Nanobody mutations against a CBS domain-containing protein

The target is a CBS domain-containing protein from Gammaproteobacteria.

Target sequence, possibly a single domain of the protein: MQVKEVMTKQPEYLNDDVTIREVANAMRDNGTGFEPLTDGTKVTGVITDRDIAVRAVAEGKSPDDKASSVATGKVLYTFEDESIDDVIQNMANEQVQRLLVLNNAEDKDLVGIVTLGDIADHCKDDELAKKVVSAARHYH

Starting nanobody, numbered sequentially rather than by an antibody scheme: QLQLVESGGGLVQAGGSMRLSCAASGTIYNLVVGWHRQAPGKQRELVAKIVPSKIDYDDSVKGRFTISRDNTKNTVYLQMNSLKVEDTAVYYCAAMDLFDDEWAYWGQGTQVTVSS

Co-folded model of the target and the binder:
């Protein structure tokens, strides 16, 4: 089973030229804490609600400043042709439950978003279900 | 910071084989990992790189070298076969984020010497 079979296609994203205010509005409107930033379809970064709190608000930046100025967080990703077993391993290793899905390493086009919930929704198999539970646990 | 430690280098006769290892102190799953080499008097050059869905080789080593990774051990390998004297160099493991333009993490290097 490949990522493209379980991922959310046509993900919401923002041009990387947007302001912090525009990102915050998108988060509110979409009910998300996470927005991909792009140039066309190519991913250039990600901004989270934590980025806004820590790198914008705490540092006194204006909501009219560019979101890219505070979107220096690590982009966590997978590829659409990767196996779900590899994705579960990636989520466990990075301690995350959401990844951007790219077409390939060269183009870096955003083609979807995959969550541990998406994988769980497609589980038909006890072994896969155990892996999903293991990846959802927090290791500190 | 992520630490990279190379091992497996040494002296080998031309035509021989050698396997280099690059052990990482943390996860390398979402990183581009590459082997570079620097021969005496030459610039450091990329030999091979690996990312989850893509492997690239320098033309000079295609068919002779194989890069691989084991994500559970956070280790990347370079299997070098049919070694030539011109493969003599210090070999460095390096890593970078896919979205960066520069190699951010470097090992200390391991010497490979190929004798005729």
């Amino acid at each position: 089973m490949q990522v493209k079979e379980v991922m959310t296609k046509q993900p919401e994203y923002l041009n990387d030229d947007v302001t912090i205010r525009e990102v915050a509005n998108a988060m509110r409107d979409n009910g998300t804490g996470f927005e991909p930033l792009t140039d066309g379809t190519k991913v250039t970064g990600v901004i989270t609600d934590r980025d806004i709190a820590v790198r914008a608000v705490a540092e006194g930046k204006s909501p009219d400043d560019k979101a890219s100025s505070v979107a220096t967080g690590k982009v966590l990703y997978t590829f659409e042709d990767e196996s779900i077993d590899d994705v579960i391993q990636n989520m466990a290793n990075e301690q995350v439950q959401r990844l951007l899905v790219l077409n390939n390493a060269e183009d870096k086009d955003l083609v979807g978003i995959v969550t541990l919930g998406d994988i769980a929704d497609h589980c038909k198999d006890d072994e896969l279900a155990k892996k999903v539970v293991s990846a959802a646990r927090h290791y500190h | 910071q992520l630490q990279l430690v190379e091992s497996g280098g040494g002296l080998v006769q031309a035509g021989g084989s050698m396997r280099l290892s690059c052990a990482a102190s943390g996860t390398i799953y979402n990183l581009v990992v590459g082997w570079h080499r620097q021969a005496p008097g030459k610039q450091r050059e990329l030999v091979a790189k690996i990312v989850p869905s893509k492997i690239d080789y320098d033309d000079s080593v295609k068919g002779r070298f194989t890069i691989s990774r084991d994500n559970t051990k956070n280790t990347v390998y370079l299997q070098m076969n049919s070694l030539k004297v011109e493969d003599t160099a210090v070999y460095y493991c390096a890593a970078m984020d896919l979205f960066d333009d520069e190699w951010a993490y470097w090992g200390q290097g391991t010497q490979v010497t190929v004798s005729s």

All structures here are computer models, and all effects on binding are predicted from them rather than measured.

Mutant 1. Predicted affinity following Leu98Val turns out about unchanged. In the starting design, our first template, Leu98 sits in CDR3 and rests against the target's Tyr77, Phe79, Ala105 and Lys108. Valine is a carbon shorter but still nonpolar, and it reaches the same residues while adding a backbone hydrogen bond to Lys108. Elsewhere there is some trading: binder Asp97 gains a hydrogen bond to target Tyr77, for example, while binder Tyr29 and Asn30 lose theirs to target Glu82 and Asn90. The gains and losses may simply cancel, and the template keeps leucine.

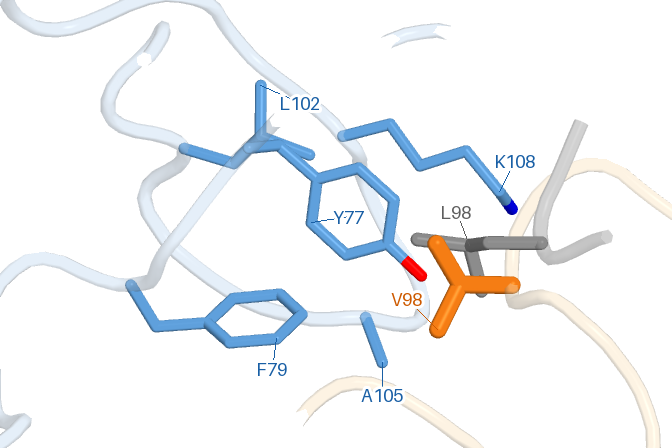
Leu98Val, with the old side chain in gray, the new one in orange, and target residues Tyr77, Phe79, Leu102, Ala105 and Lys108 in blue. In every panel, a dashed line is a polar contact in that particular model; some don't hold up in repeat predictions, and the text doesn't count them.

Mutant 2. The Leu98Asp mutant looks like a worse binder than the template in the prediction. The model cannot place it reliably on the target, so there are no new contacts to compare. The old ones suggest a reason: a carboxylate is costly to strip of water, and the rings of target Tyr77 and Phe79 offer little in return. The nearby positive charge of target Lys108 apparently does not compensate. Leu98 stays.

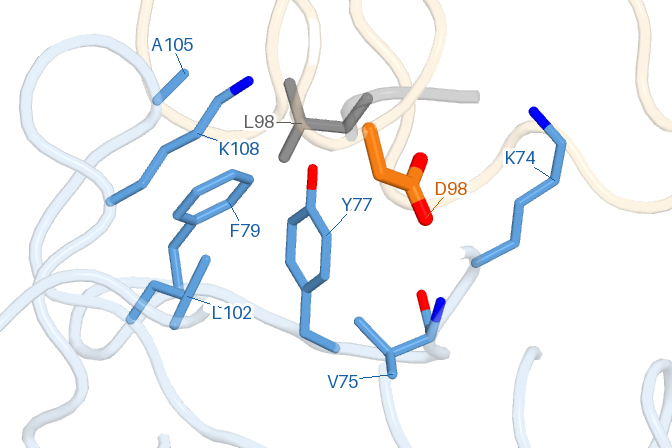
Leu98Asp, shown with target residues including Tyr77, Phe79, Ala105 and Lys108.

Mutant 3. Against the template, Ser53Tyr loses on predicted affinity. Ser53 is a small CDR2 residue that touches target Phe79. Two aromatic rings can pack well together, but only with enough room and a suitable angle, and tyrosine may be too bulky for this spot. That is an inference, since the mutant yields no dependable bound structure. Serine is retained.

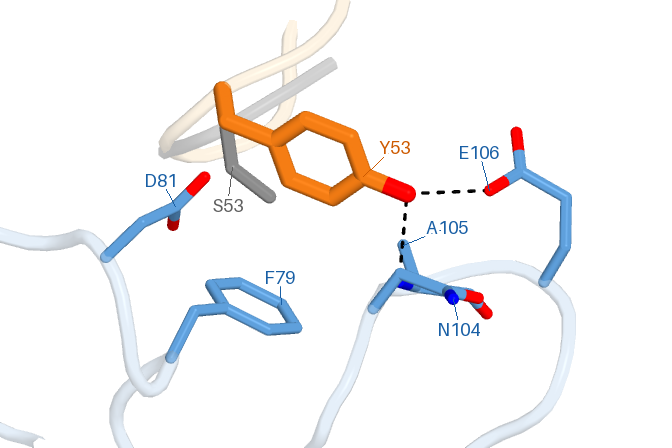
Ser53Tyr beside the target's Phe79, Asp81, Asn104, Ala105 and Glu106.

Mutant 4. In the Phe99Val mutant, recognition of the target is predicted to be poorer. In the template, this CDR3 phenylalanine lies in a largely hydrophobic patch formed by the target's Val43, Val75, Tyr77, Leu102 and Lys108. How the mutant would sit is uncertain, but a short, branched valine probably cannot span the surface that the ring covers. Phe99 remains.

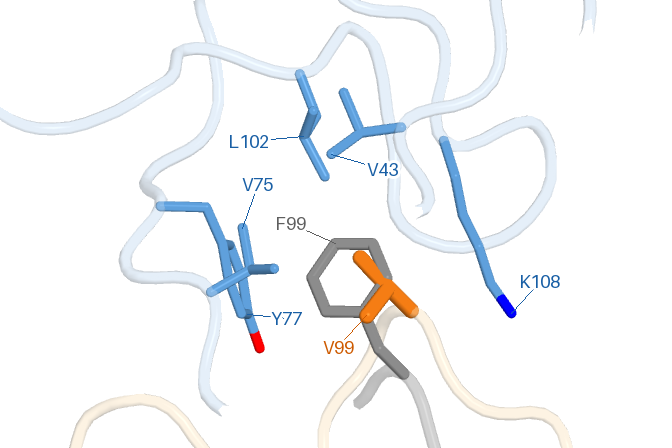
Phe99Val among target residues Val43, Val75, Tyr77, Leu102 and Lys108.

Mutant 5. Bottom line on Leu98Ala: poorer predicted binding. Only a methyl group is left where leucine met the target's Tyr77, Phe79, Ala105 and Lys108. Lost nonpolar contact could be responsible, as could a change in how CDR3 holds its shape. Without a trustworthy model of the complex, the two cannot be separated. The mutation is dropped.

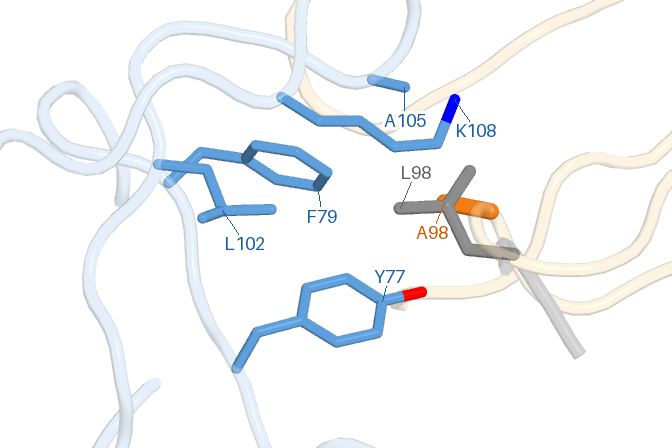
Leu98Ala with the target's Tyr77, Phe79, Leu102, Ala105 and Lys108.

Mutant 6. Asn30Phe is predicted to be strongly beneficial for binding relative to the template. Asn30, in CDR1, touches target Tyr77, makes a backbone hydrogen bond to it, and also hydrogen-bonds to target Asn90. Phenylalanine gives up the Asn90 bond, preserves the interactions with Tyr77, and extends onto the target's Leu76, Glu94 and Leu99. Covering those leucines with a nonpolar ring is the likely source of the gain.

The surroundings adjust too. Binder Tyr29 loses its hydrogen bond to target Glu82 and comes against target Glu94, binder Pro52 reaches target Tyr77, and binder Ser53 gains a backbone hydrogen bond to Glu82. This mutant becomes the template.

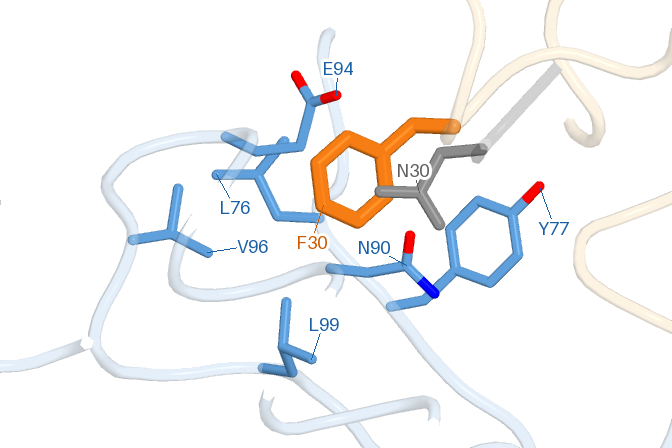
Asn30Phe facing target residues Leu76, Tyr77, Asn90, Glu94, Val96 and Leu99.

Mutant 7. Computed affinity following Tyr29Asn turns out lower. The CDR1 tyrosine lies along Asn90 and Glu94 on a target helix, whereas the shorter asparagine touches only Glu94. Binder Phe30 picks up contact with Asn90, but the hydrogen bonds from binder Ser53 to target Glu82 and from the binder's framework Asn71 to target Asn90 disappear. Tyrosine may therefore help seat the surrounding interface as well as covering the helix. It stays in the template.

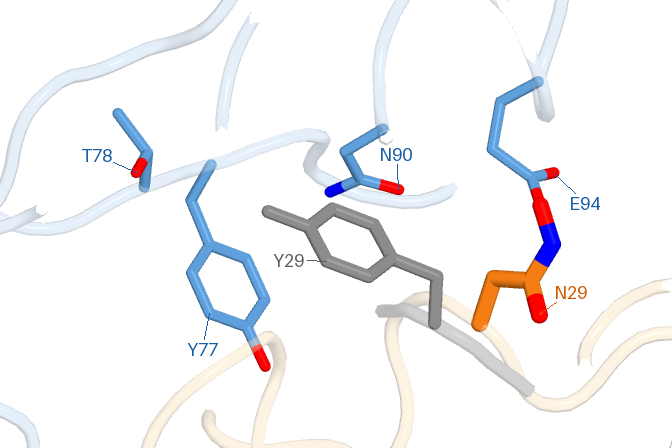
Tyr29Asn near the target's Tyr77, Thr78, Asn90 and Glu94.

Mutant 8. As modelled, the Met96Lys mutant looks like neither a better nor a worse binder than the template. Although position 96 belongs to CDR3, neither methionine nor lysine makes lasting contact with the target. The added positive charge has no evident partner across the interface, which fits the neutral result. Met96 is kept.

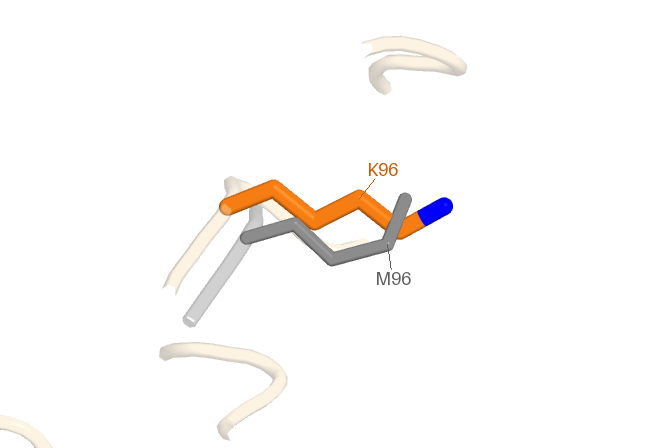
Met96Lys on the binder, with no target residue near enough to be shown.

Mutant 9. Against the template, Phe30Tyr loses on computed affinity. The ring retains its contacts with the target's Leu76, Tyr77, Glu94 and Leu99, along with the backbone hydrogen bond, and now also touches target Lys74 and Asn90. However, binder Tyr29 comes away from Glu94, and binder Asn71 loses its hydrogen bond to Asn90. Fitting a polar hydroxyl into this site seems to disturb the neighbors, so a residue that touches more of the target can still make a poorer interface. Phe30 stays.

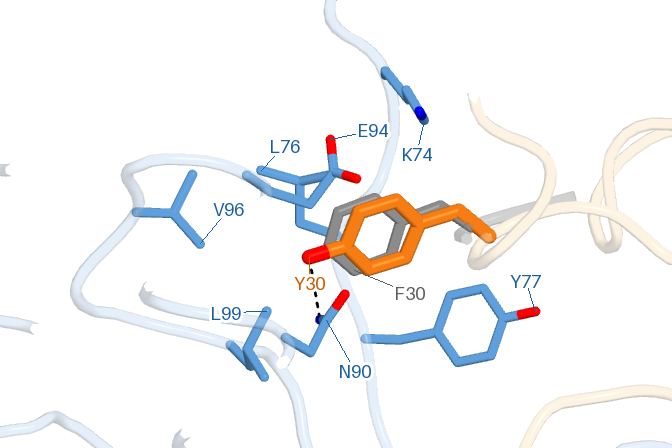
Phe30Tyr with target residues including Lys74, Leu76, Tyr77, Asn90, Glu94 and Leu99.

Mutant 10. In the Ile55Thr mutant, predicted recognition of the target is better. Neither residue at this CDR2 position touches the target consistently, so the contacts do not explain the gain. Threonine keeps the beta branching of isoleucine while being smaller and more polar, and it might affect how the adjoining loop sits, but that is speculation. Thr55 joins Phe30 in the template.

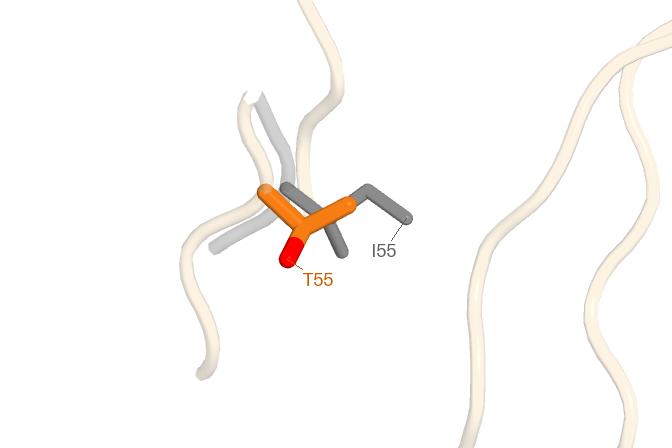
Ile55Thr on the binder, with no target residue within drawing distance.

Mutant 11. Bottom line on Phe30Tyr, now with Thr55 present: poorer binding is expected. Here the tyrosine holds on to the target's Leu76, Tyr77 and Leu99 and forms a hydrogen bond with target Asn90. Meanwhile, both it and binder Tyr29 lose contact with target Glu94. A new hydrogen bond need not be a net gain, because both partners give up bonds to water to make it, and this one apparently fails to repay the lost packing. The template is unchanged.

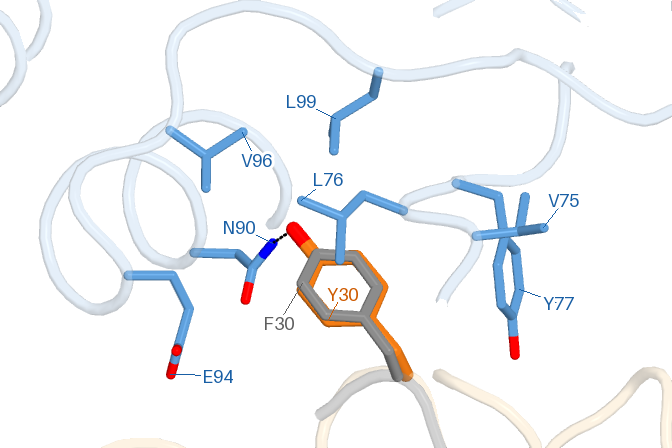
Phe30Tyr in the Thr55 background, near the target's Leu76, Tyr77, Asn90, Glu94 and Leu99.

Mutant 12. Relative to the template, Leu98Ile is predicted to be detrimental to binding. Isoleucine still meets target Tyr77 and Lys108 and adds a backbone hydrogen bond to the latter, but it no longer touches target Phe79 or Ala105. The two side chains are isomers, which points to shape or loop geometry rather than size. Beta branching alone is an unlikely explanation, since valine is tolerated in the starting design. Leucine is retained.

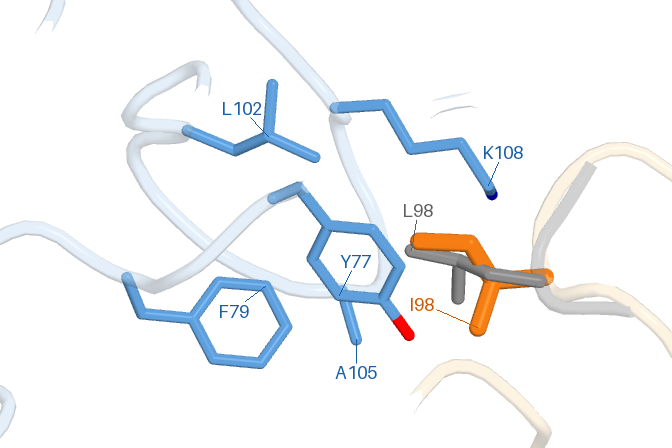
Leu98Ile alongside target residues Tyr77, Phe79, Leu102, Ala105 and Lys108.

Mutant 13. Modelled affinity following Tyr29Phe turns out lower. Only the hydroxyl is removed, and the ring lies against target Asn90 and Glu94 just as before, so the contacts offer no explanation. The hydroxyl may suit this polar face of the helix in a way they do not capture. Taken with Tyr29Asn, the result suggests that neither a bare ring nor a small polar group can stand in for tyrosine, which remains in place.

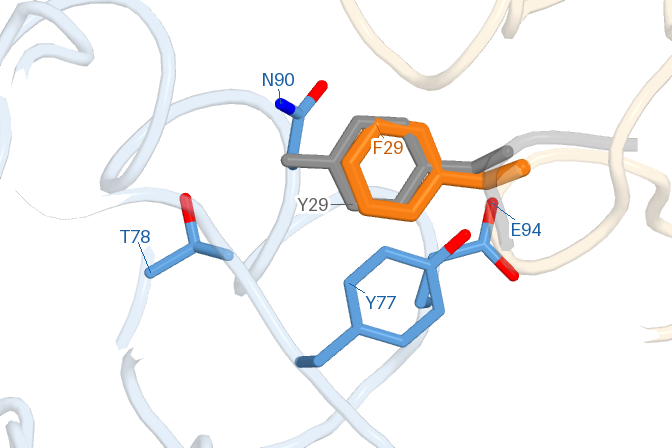
Tyr29Phe next to the target's Tyr77, Thr78, Asn90 and Glu94.

Mutant 14. The Pro52Leu mutant looks like a better binder than the template in the prediction. Pro52, in CDR2, touches Tyr77 and Phe79 on a target strand. Leucine keeps both and reaches target Thr78 and Glu82 as well, while binder Lys54 gains a salt bridge to Glu82. The longer nonpolar side chain probably covers the strand more fully, and releasing proline's backbone constraint may help the loop bring the lysine into position. Leu52 is carried forward with Phe30 and Thr55.

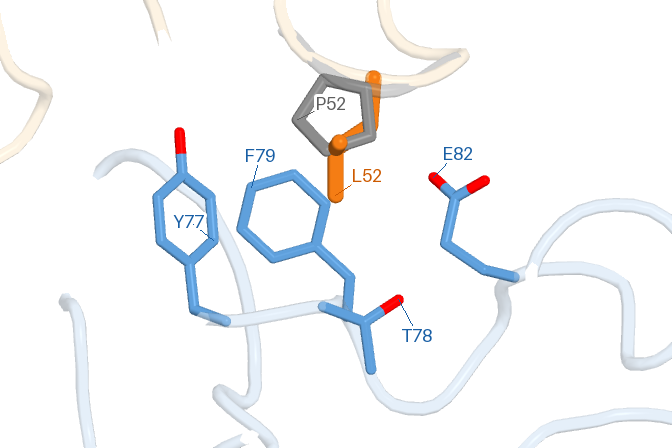
Pro52Leu against target residues Tyr77, Thr78, Phe79 and Glu82.

Mutant 15. Against the template, Leu98Pro ties on predicted affinity. Proline keeps contact only with target Tyr77, giving up Phe79, Ala105 and Lys108, so the contacts alone do not account for the tie. Its rigid backbone might steady CDR3 enough to compensate, or the template with Leu52 may depend less on this position. Either way, it is a reason for caution in blaming the alanine and isoleucine results on lost packing alone. The template keeps Leu98.

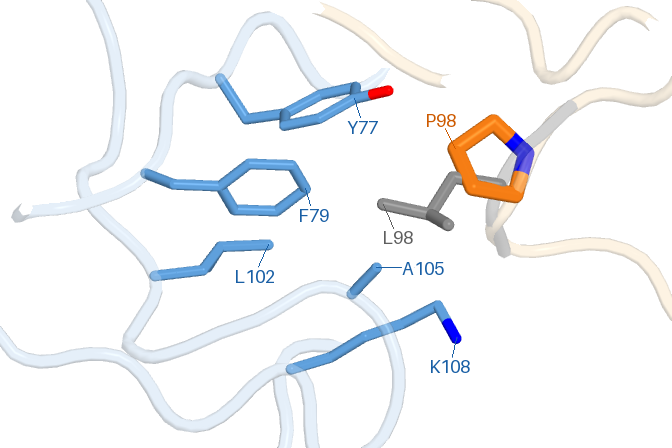
Leu98Pro shown with the target's Tyr77, Phe79, Leu102, Ala105 and Lys108.

Mutant 16. With Phe30Tyr on the Leu52 template, computed recognition of the target is poorer. Tyrosine preserves all of phenylalanine's contacts and adds packing and a hydrogen bond with target Asn90. Binder Asn71 loses its own bond to Asn90, however, and binder Tyr29 again separates from target Glu94. That last loss accompanies this mutation in every background tried, making it a plausible common cause. Phe30 is kept.

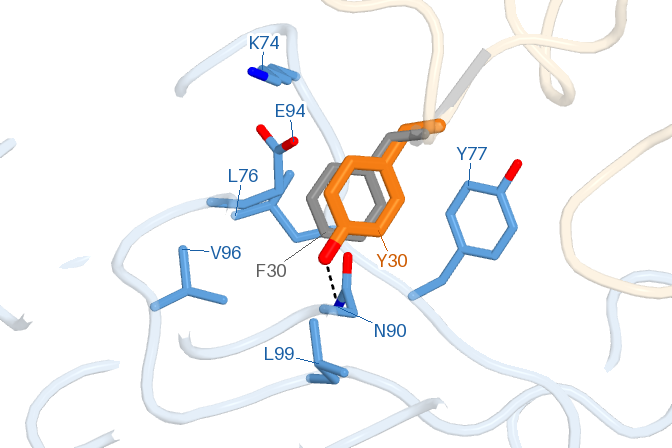
Phe30Tyr in the Leu52 background, with target residues including Leu76, Tyr77, Asn90, Glu94 and Leu99.

Mutant 17. Trp103Tyr is expected to be neutral for binding relative to the template. This CDR3 position has no persistent contact with the target with either side chain, so exchanging one aromatic residue for a smaller one presumably leaves the binding surface much as it is. The mutation is not carried forward.

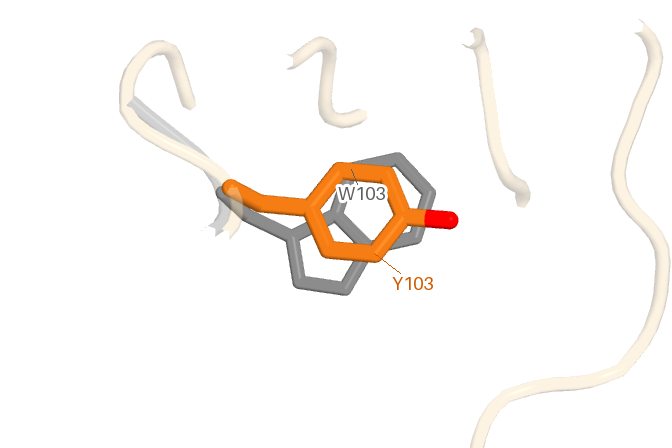
Trp103Tyr on the binder, with no target residue close enough to appear.

The best design of the series is mutant 14, which combines Asn30Phe, Pro52Leu and Ile55Thr. It is predicted to bind far better than the starting nanobody, and its interface is modelled with confidence.

Its sequence: QLQLVESGGGLVQAGGSMRLSCAASGTIYFLVVGWHRQAPGKQRELVAKIVLSKTDYDDSVKGRFTISRDNTKNTVYLQMNSLKVEDTAVYYCAAMDLFDDEWAYWGQGTQVTVSS

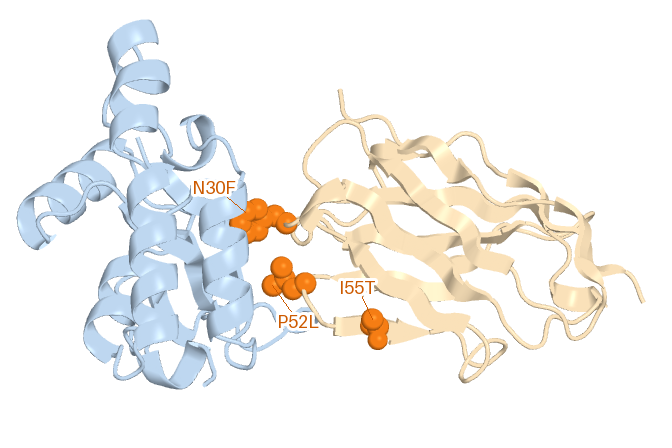
The whole final complex, with the target in pale blue, the binder in pale orange, and the side chains from Asn30Phe, Pro52Leu and Ile55Thr as orange spheres.

So what does this target want from a binder? The predictions favor nonpolar coverage of the target strand bearing Tyr77 and Phe79, with all three CDRs converging on Tyr77. On the binder, that means phenylalanine at 30 to reach target Leu76 and Leu99, leucine at 52 beside Val51 to lie along the strand, and phenylalanine at 99 for the patch around target Val43, Val75 and Leu102. Nothing tried beats leucine at binder position 98, although valine and proline each match it in one background.

Around that core, the favored design makes polar contacts. Binder Tyr29 lies on the helix at target Asn90 and Glu94, which also hydrogen-bond to binder Asn71 and Thr27, respectively. The binder's small Ser53 hydrogen-bonds to target Glu82, and its Lys54 pairs with the target's acidic Asp81 and Glu82. The roles of binder Thr27, Val51, Lys54 and Asn71 rest on the modelled structure alone, as none is mutated here. Threonine is preferred to isoleucine at binder position 55, for no reason visible in the contacts.

The predictions argue against adding a hydroxyl to the binder's ring at 30, replacing Tyr29 with phenylalanine or asparagine, putting a bulky tyrosine at 53, shrinking Phe99 to valine, or using aspartate, alanine or isoleucine at 98.